The starting design was a nanobody modelled with all three CDR loops resting on its target, a DUF427 domain-containing protein from Rhodospirillales.

Target: MHGVMVMGPGPGYEKYPEHTVHLERDDRRIQVNFQGVTIADTRNAIMLHEAGYDPVAYIPRGDVRTELLSETSRETHCPFKGYASYWSIEVGDKTAENAAWAYPRSYEEVTELADCIAFDKRFVEVVVVSEH

Starting nanobody: QVQLVETGGGSVQAGDSLTLSCAASERLSPLLDIGWYRQVPGKEREPVAALDSFSDITNYADSVEGRFTISRDNAKNTMYLRMSSLKPEDTAVYYCAAIRIHNPGYKTDYWGQGTQVTVSS

Modelled complex:
Amino acid sequence: MHGVMVMGPGPGYEKYPEHTVHLERDDRRIQVNFQGVTIADTRNAIMLHEAGYDPVAYIPRGDVRTELLSETSRETHCPFKGYASYWSIEVGDKTAENAAWAYPRSYEEVTELADCIAFDKRFVEVVVVSEH
Amino acid sequence: QVQLVETGGGSVQAGDSLTLSCAASERLSPLLDIGWYRQVPGKEREPVAALDSFSDITNYADSVEGRFTISRDNAKNTMYLRMSSLKPEDTAVYYCAAIRIHNPGYKTDYWGQGTQVTVSS
């Protein structure tokens, strides 16, 4: 937890009090695949439910193959979630630029995301694995 | 699916003012920034003005700074571009856009159909 900063309440709610963010623990087996390679595999995803958007799976860093990620200089600010840092996904000679992100500087409403990574569904397949 | 419709274009003389309107079919997410772009035939679409939905900070192309004002009325789901001191070089098709900048992941942009502005000398 060293290096994680809790920045207090998200300032966006003052202007947009109707905006909702809800976190849901998900114990299903979820895999993230890029170019036929599994880059994340978890039973501990946090599903982000944000008003107006489809759910996004946030995956604990320990369940991600971080050796396949290269941090970039891109940073964005969400007034509800915090400051996003980005990674490119690299598998063999294939690269998906800025296709993974995290909120290491997260507002208190979503502090549980601070140690998680999410992936851009345009580049990856996010699959709930059937267990038999 | 959000639809954007521009109105208010037309033909005017140099020095005149026009206000463009952009109506959204539904309330836009606060995670979308709004903007106006323009296109002259044979050239790429260029940014004109942008408004950050959270901070209300505005940004303008150098060529329109001080003459154009972007604004928004959330109650009407409508965005505006007030254009004053119009010049013949402002002649273009104007497009409104709502662009996802604040939320990472795929970028779903919404664009209007465009409205023609013609400025005669």

CDR1 lay against the target's Tyr16, Tyr53 and Phe80, CDR2 met the helix bearing Lys15, and CDR3 reached Tyr86, Trp101 and Tyr103. Numbering is sequential along each chain, not by antibody convention. All structures and binding effects were computed, not measured.

The first variant combined D56I and Y106W. Asp56 had formed a salt bridge with target Lys15, and Tyr106 had leaned on target Arg122. The predicted effect was strongly negative. No reliable binding mode emerged; the lost charge pair or the bulkier ring could have been responsible.

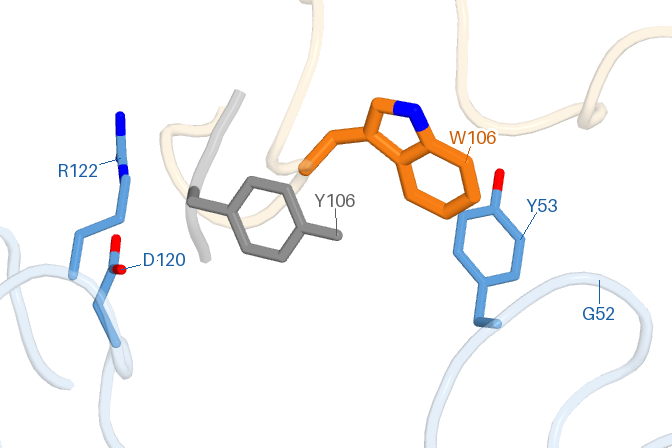
Y106W, overlaid on the parent's pose near target Tyr53, Asp120 and Arg122, with the old side chain gray, the new one orange and target residues blue. Dashes in these pictures mark polar contacts in a single prediction; the discussion ignores those that don't recur across predictions.

R100S and H102K replaced an arginine lying against target Tyr53 and a histidine hydrogen-bonded to the backbone of target His77. Predicted affinity increased, and this became the parent. Ser100 only grazed Tyr53, while Lys102 settled against target Pro79. The binder's Arg72 and Tyr106 gained hydrogen bonds to target Tyr16 and the Asp54 backbone, respectively, although Arg72 also neared the like-charged Lys15. Perhaps the nanobody had reseated more favorably.

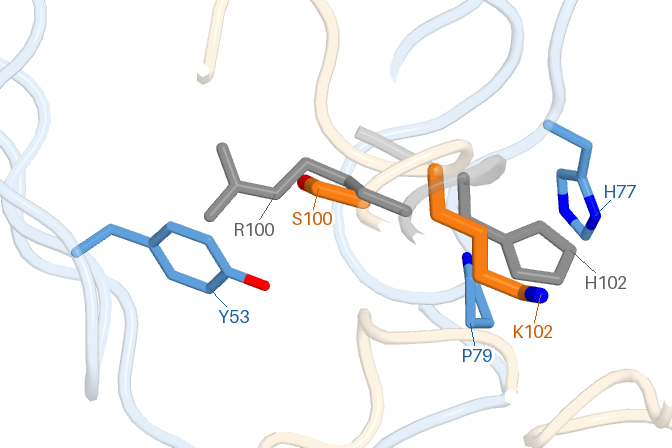
H102K and R100S with target Tyr53, His77 and Pro79.

S55T and I101L came next. Ser55 had no persistent contact, and Ile101 just brushed target Thr76. The variant was superior by the score, and both substitutions were kept. Thr55 lightly touched target Lys15, Leu101 remained peripheral, and the binder's Pro104 regained contact with target Tyr103. Such small changes suggested an indirect effect on loop shape.

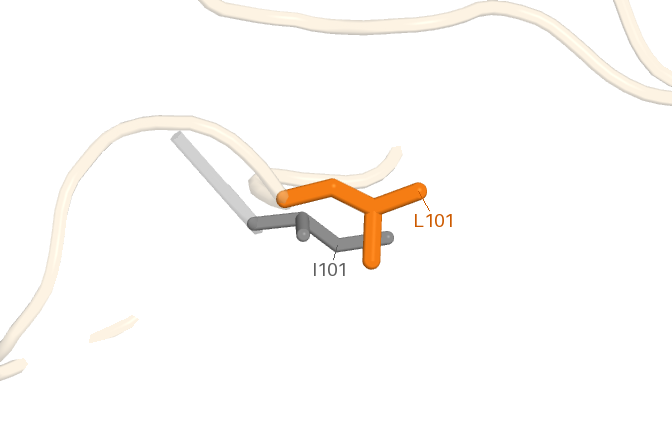
I101L, with no target residue near enough to draw.

T55G and L101P revisited those positions, with their faint contacts to target Lys15 and Thr76. The pair was predicted to impair binding severely. The complex could not be placed with confidence. Glycine loosens a backbone and proline restricts it, so either might have distorted its loop.

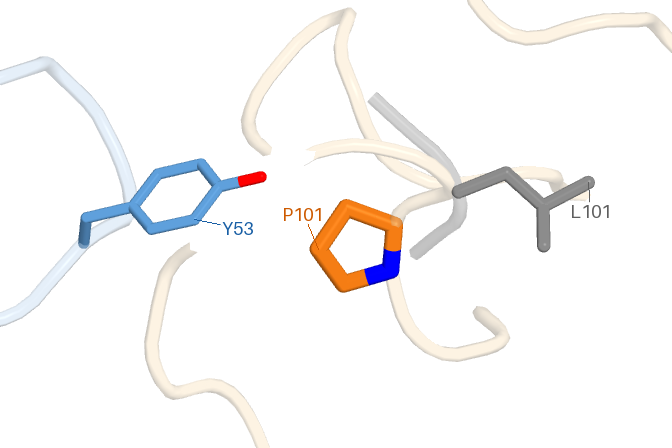
L101P beside target Tyr53.

P30I and N103I altered a proline nestled among target Tyr16, His19 and Phe80, and an asparagine that by now hydrogen-bonded to target Glu50 and Lys81 and touched Tyr53. Predicted affinity decreased sharply. Ile30 lost His19, and Ile103 kept only Tyr53. Isoleucine cannot hydrogen-bond through its side chain, which probably left the two charged partners less well satisfied.

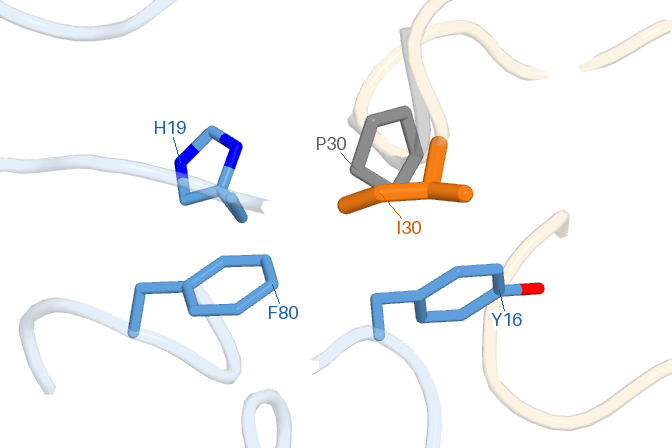
P30I with target Tyr16, His19 and Phe80.

P104G and G105R changed the tip of CDR3, where Pro104 sat against target Tyr86, Trp101 and Tyr103, and Gly105 skimmed Trp101, Asp120 and Arg122. This variant was far inferior by the score and had no dependable pose. Glycine would remove the ring that fitted the aromatic cluster, while arginine would add bulk and positive charge near Arg122.

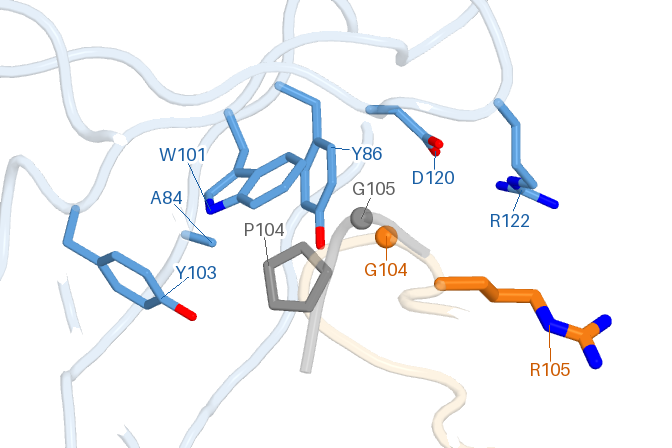
P104G and G105R among target Tyr86, Trp101, Tyr103, Asp120 and Arg122.

P30M and P104E exchanged both interface prolines, one at the target's Tyr16 and Phe80, the other at its Tyr86 cluster. The predicted effect was heavily negative. Without a trustworthy model I could only infer that the loops needed their rigidity, or that a carboxylate suited the aromatic site poorly.

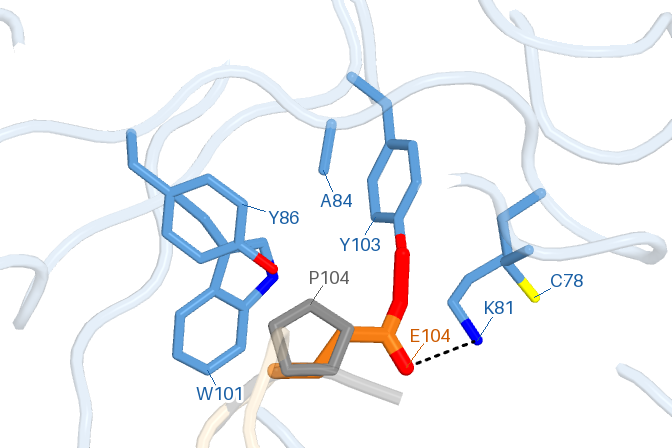
P104E with target Lys81, Tyr86, Trp101 and Tyr103.

D56S and P104L replaced the salt-bridge partner of target Lys15 and the proline in that same cluster. Predicted affinity decreased steeply, and the docking was again uncertain. Leucine is hydrophobic but lacks proline's compact ring, so shape may have mattered, though the missing charge at position 56 could also explain the result.

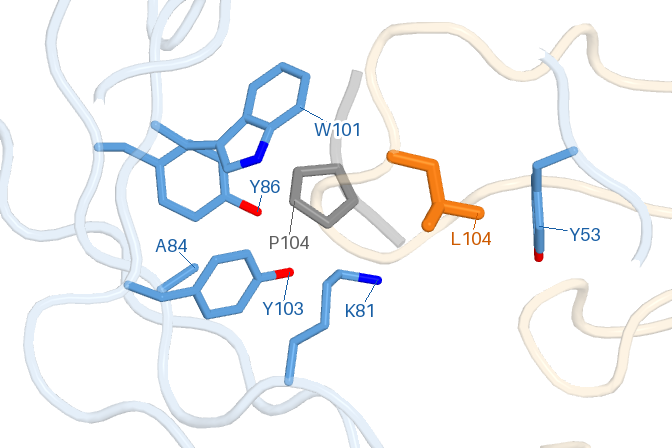
P104L with target Tyr86, Trp101 and Tyr103.

In the variant carrying T55W and N103I, the outgoing threonine had grazed target Lys15 and the asparagine had bonded to target Glu50 and Lys81. It proved much inferior by the score. Trp55 reached target His77, but Ile103 again lacked the hydrogen bonds, and the binder's Leu31 lost target His19 and Glu50. As in the earlier N103I variant, the backbone bond between binder Ser53 and Lys15 disappeared. The new packing apparently could not compensate.

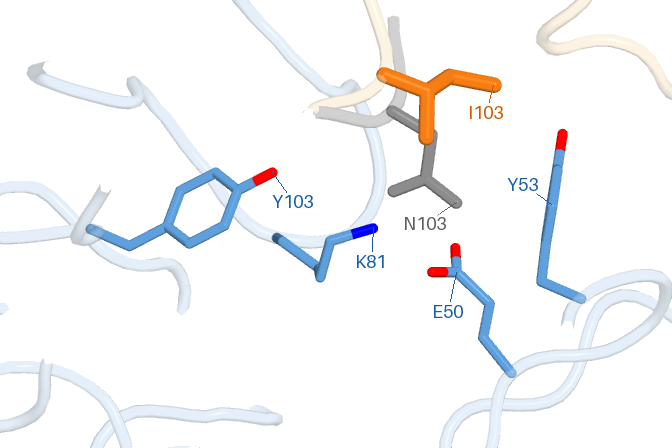
N103I with target Glu50, Tyr53, Lys81 and Tyr103.

S53Y and K107Q involved a serine with backbone hydrogen bonds to target Lys15 and Tyr16, and a lysine at the fringe of target Arg122. They were predicted to impair binding greatly. Gln107 lay closer to Arg122, but the binder's new Tyr53 kept only the Tyr16 bond. CDR1 shifted too, its Arg27 losing a salt bridge to target Glu18. The large ring may have crowded a close backbone approach.

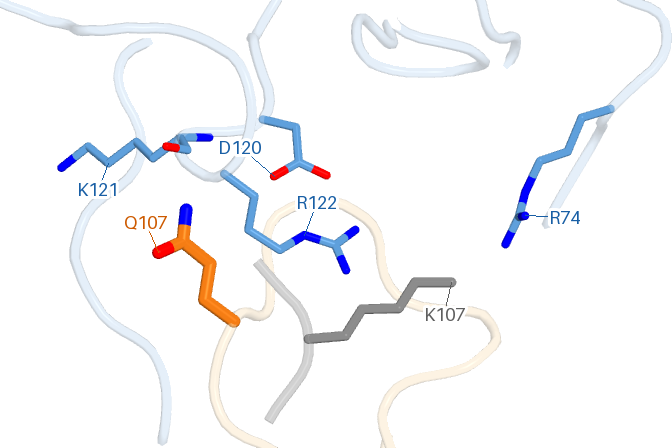
K107Q with target Arg74, Asp120, Lys121 and Arg122.

L101T and K102H replaced the leucine skirting target Thr76 and the lysine resting on target Pro79. The predicted effect was negative. Thr101 remained marginal, while His102 recovered its bond to the target's His77 backbone. That bond was possibly worth less than lysine's packing.

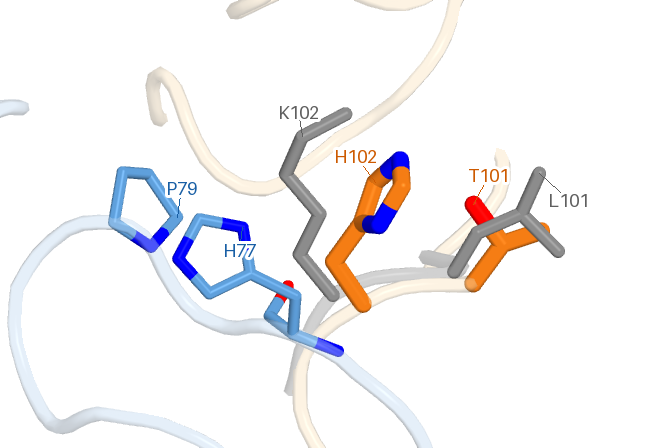
K102H and L101T with target His77 and Pro79.

R27Y and S29A changed CDR1, where Arg27 paired with target Glu18 and Ser29 lightly touched target Ala51 and Tyr53. Predicted affinity decreased substantially. Ala29 met Tyr53, but Tyr27 found no stable partner, and binder Leu31 slid from target His19 and Glu50 toward Pro79. The salt bridge may have helped hold the loop in register.

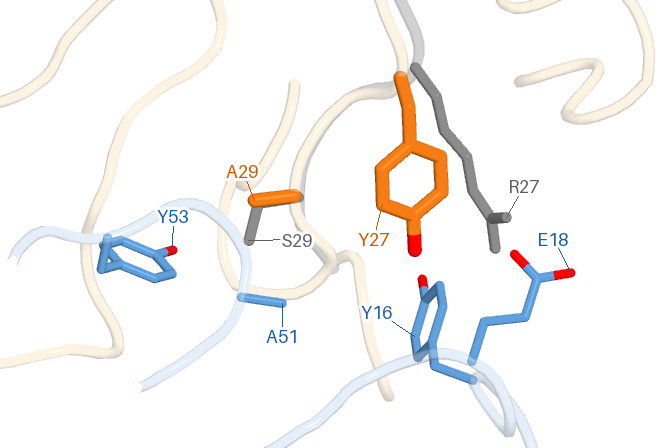
S29A and R27Y with target Tyr16, Glu18, Ala51 and Tyr53.

L101T was then paired with Y106N. In the parent, Leu101 and Tyr106 made only glancing contact with target Thr76 and Arg122, respectively. The combination was predicted to improve binding and was carried forward. Thr101 had no lasting contact, Asn106 lay against target Tyr53, and binder Ser29 gained a hydrogen bond to that tyrosine. Since L101T had also appeared in an inferior variant, Asn106 was the likelier contributor, though it was never tested alone.

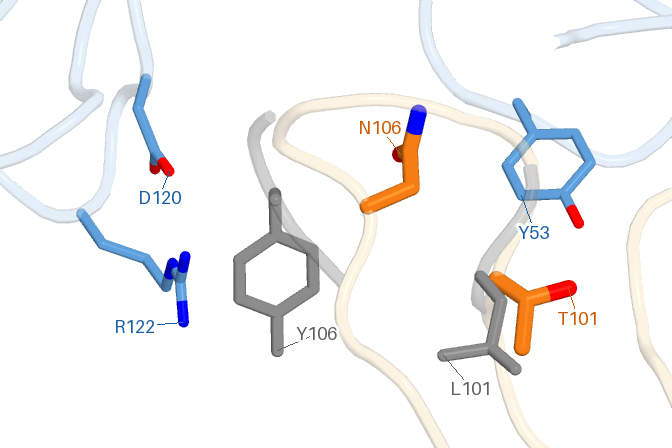
Y106N and L101T with target Tyr53, Asp120 and Arg122.

L32I and F54L were both conservative. Leu32 hardly reached target Tyr53, whereas Phe54 covered target Pro11, Gly12 and Pro79 and made a backbone bond to Lys15. The predicted effect was markedly negative. Ile32 stayed peripheral; Leu54 kept Lys15 and Pro79 but lost Pro11 and Gly12, and binder Leu31 again left target His19 and Glu50. Leucine was probably too short to span that surface.

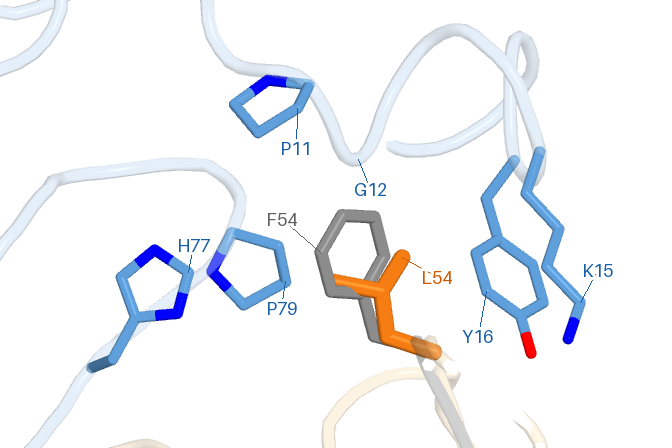
F54L with target Pro11, Gly12, Lys15 and Pro79.

L31E and D56S replaced the leucine lodged among target His19, Glu50, Tyr53 and Phe80, and the aspartate paired with target Lys15. By the score, this was far inferior. Glu31 gained a salt bridge to target Lys81 and a hydrogen bond to Tyr53, but sat near the negative Glu50, while Ser56 offered Lys15 only a hydrogen bond. Repulsion, burial of a charge and the lost Lys15 ion pair plausibly outweighed the gains.

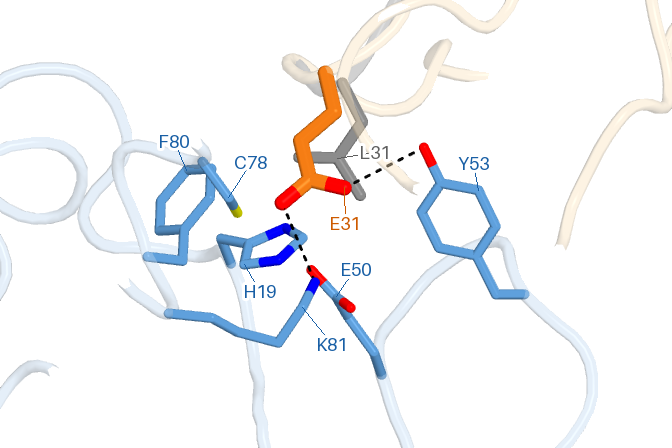
L31E with target His19, Glu50, Tyr53, Phe80 and Lys81.

The best design overall carried S55T, R100S, I101T, H102K and Y106N. It had a confidently modelled interface and was far superior to the start by the score.

Final nanobody: QVQLVETGGGSVQAGDSLTLSCAASERLSPLLDIGWYRQVPGKEREPVAALDSFTDITNYADSVEGRFTISRDNAKNTMYLRMSSLKPEDTAVYYCAAISTKNPGNKTDYWGQGTQVTVSS

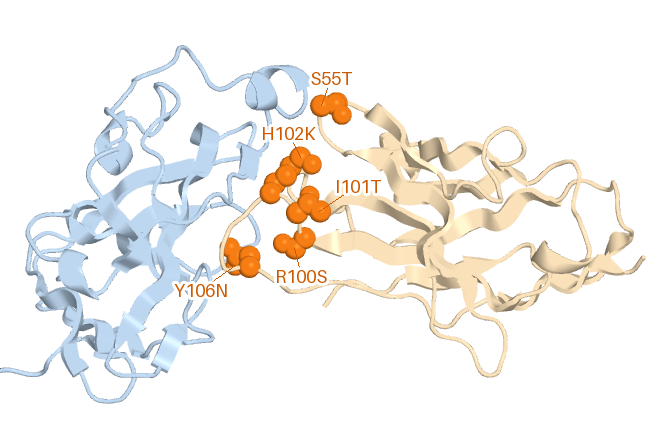
The final complex, with the target pale blue, the binder pale orange and side chains that differ from the start as orange spheres.

Substitutions always came in pairs, so preferences at single positions remain inferences. The predictions favored a binder with prolines at 30 and 104 against the target's aromatic patches, a hydrophobic Leu31 beside target Phe80, and an aromatic Phe54 across target Pro11, Gly12 and Pro79. Around these, they favored Asp56 for target Lys15, Arg27 for target Glu18, a small Ser53 close to target Lys15 and Tyr16, and a polar Asn103 between target Glu50 and Lys81. The room for gains lay at the edges, with small polar residues at binder positions 55, 100 and 106 and lysine at 102. The predictions argued against removing the salt bridges or prolines, placing an acid beside target Glu50, making position 103 hydrophobic, or introducing bulky rings at binder positions 53 and 55.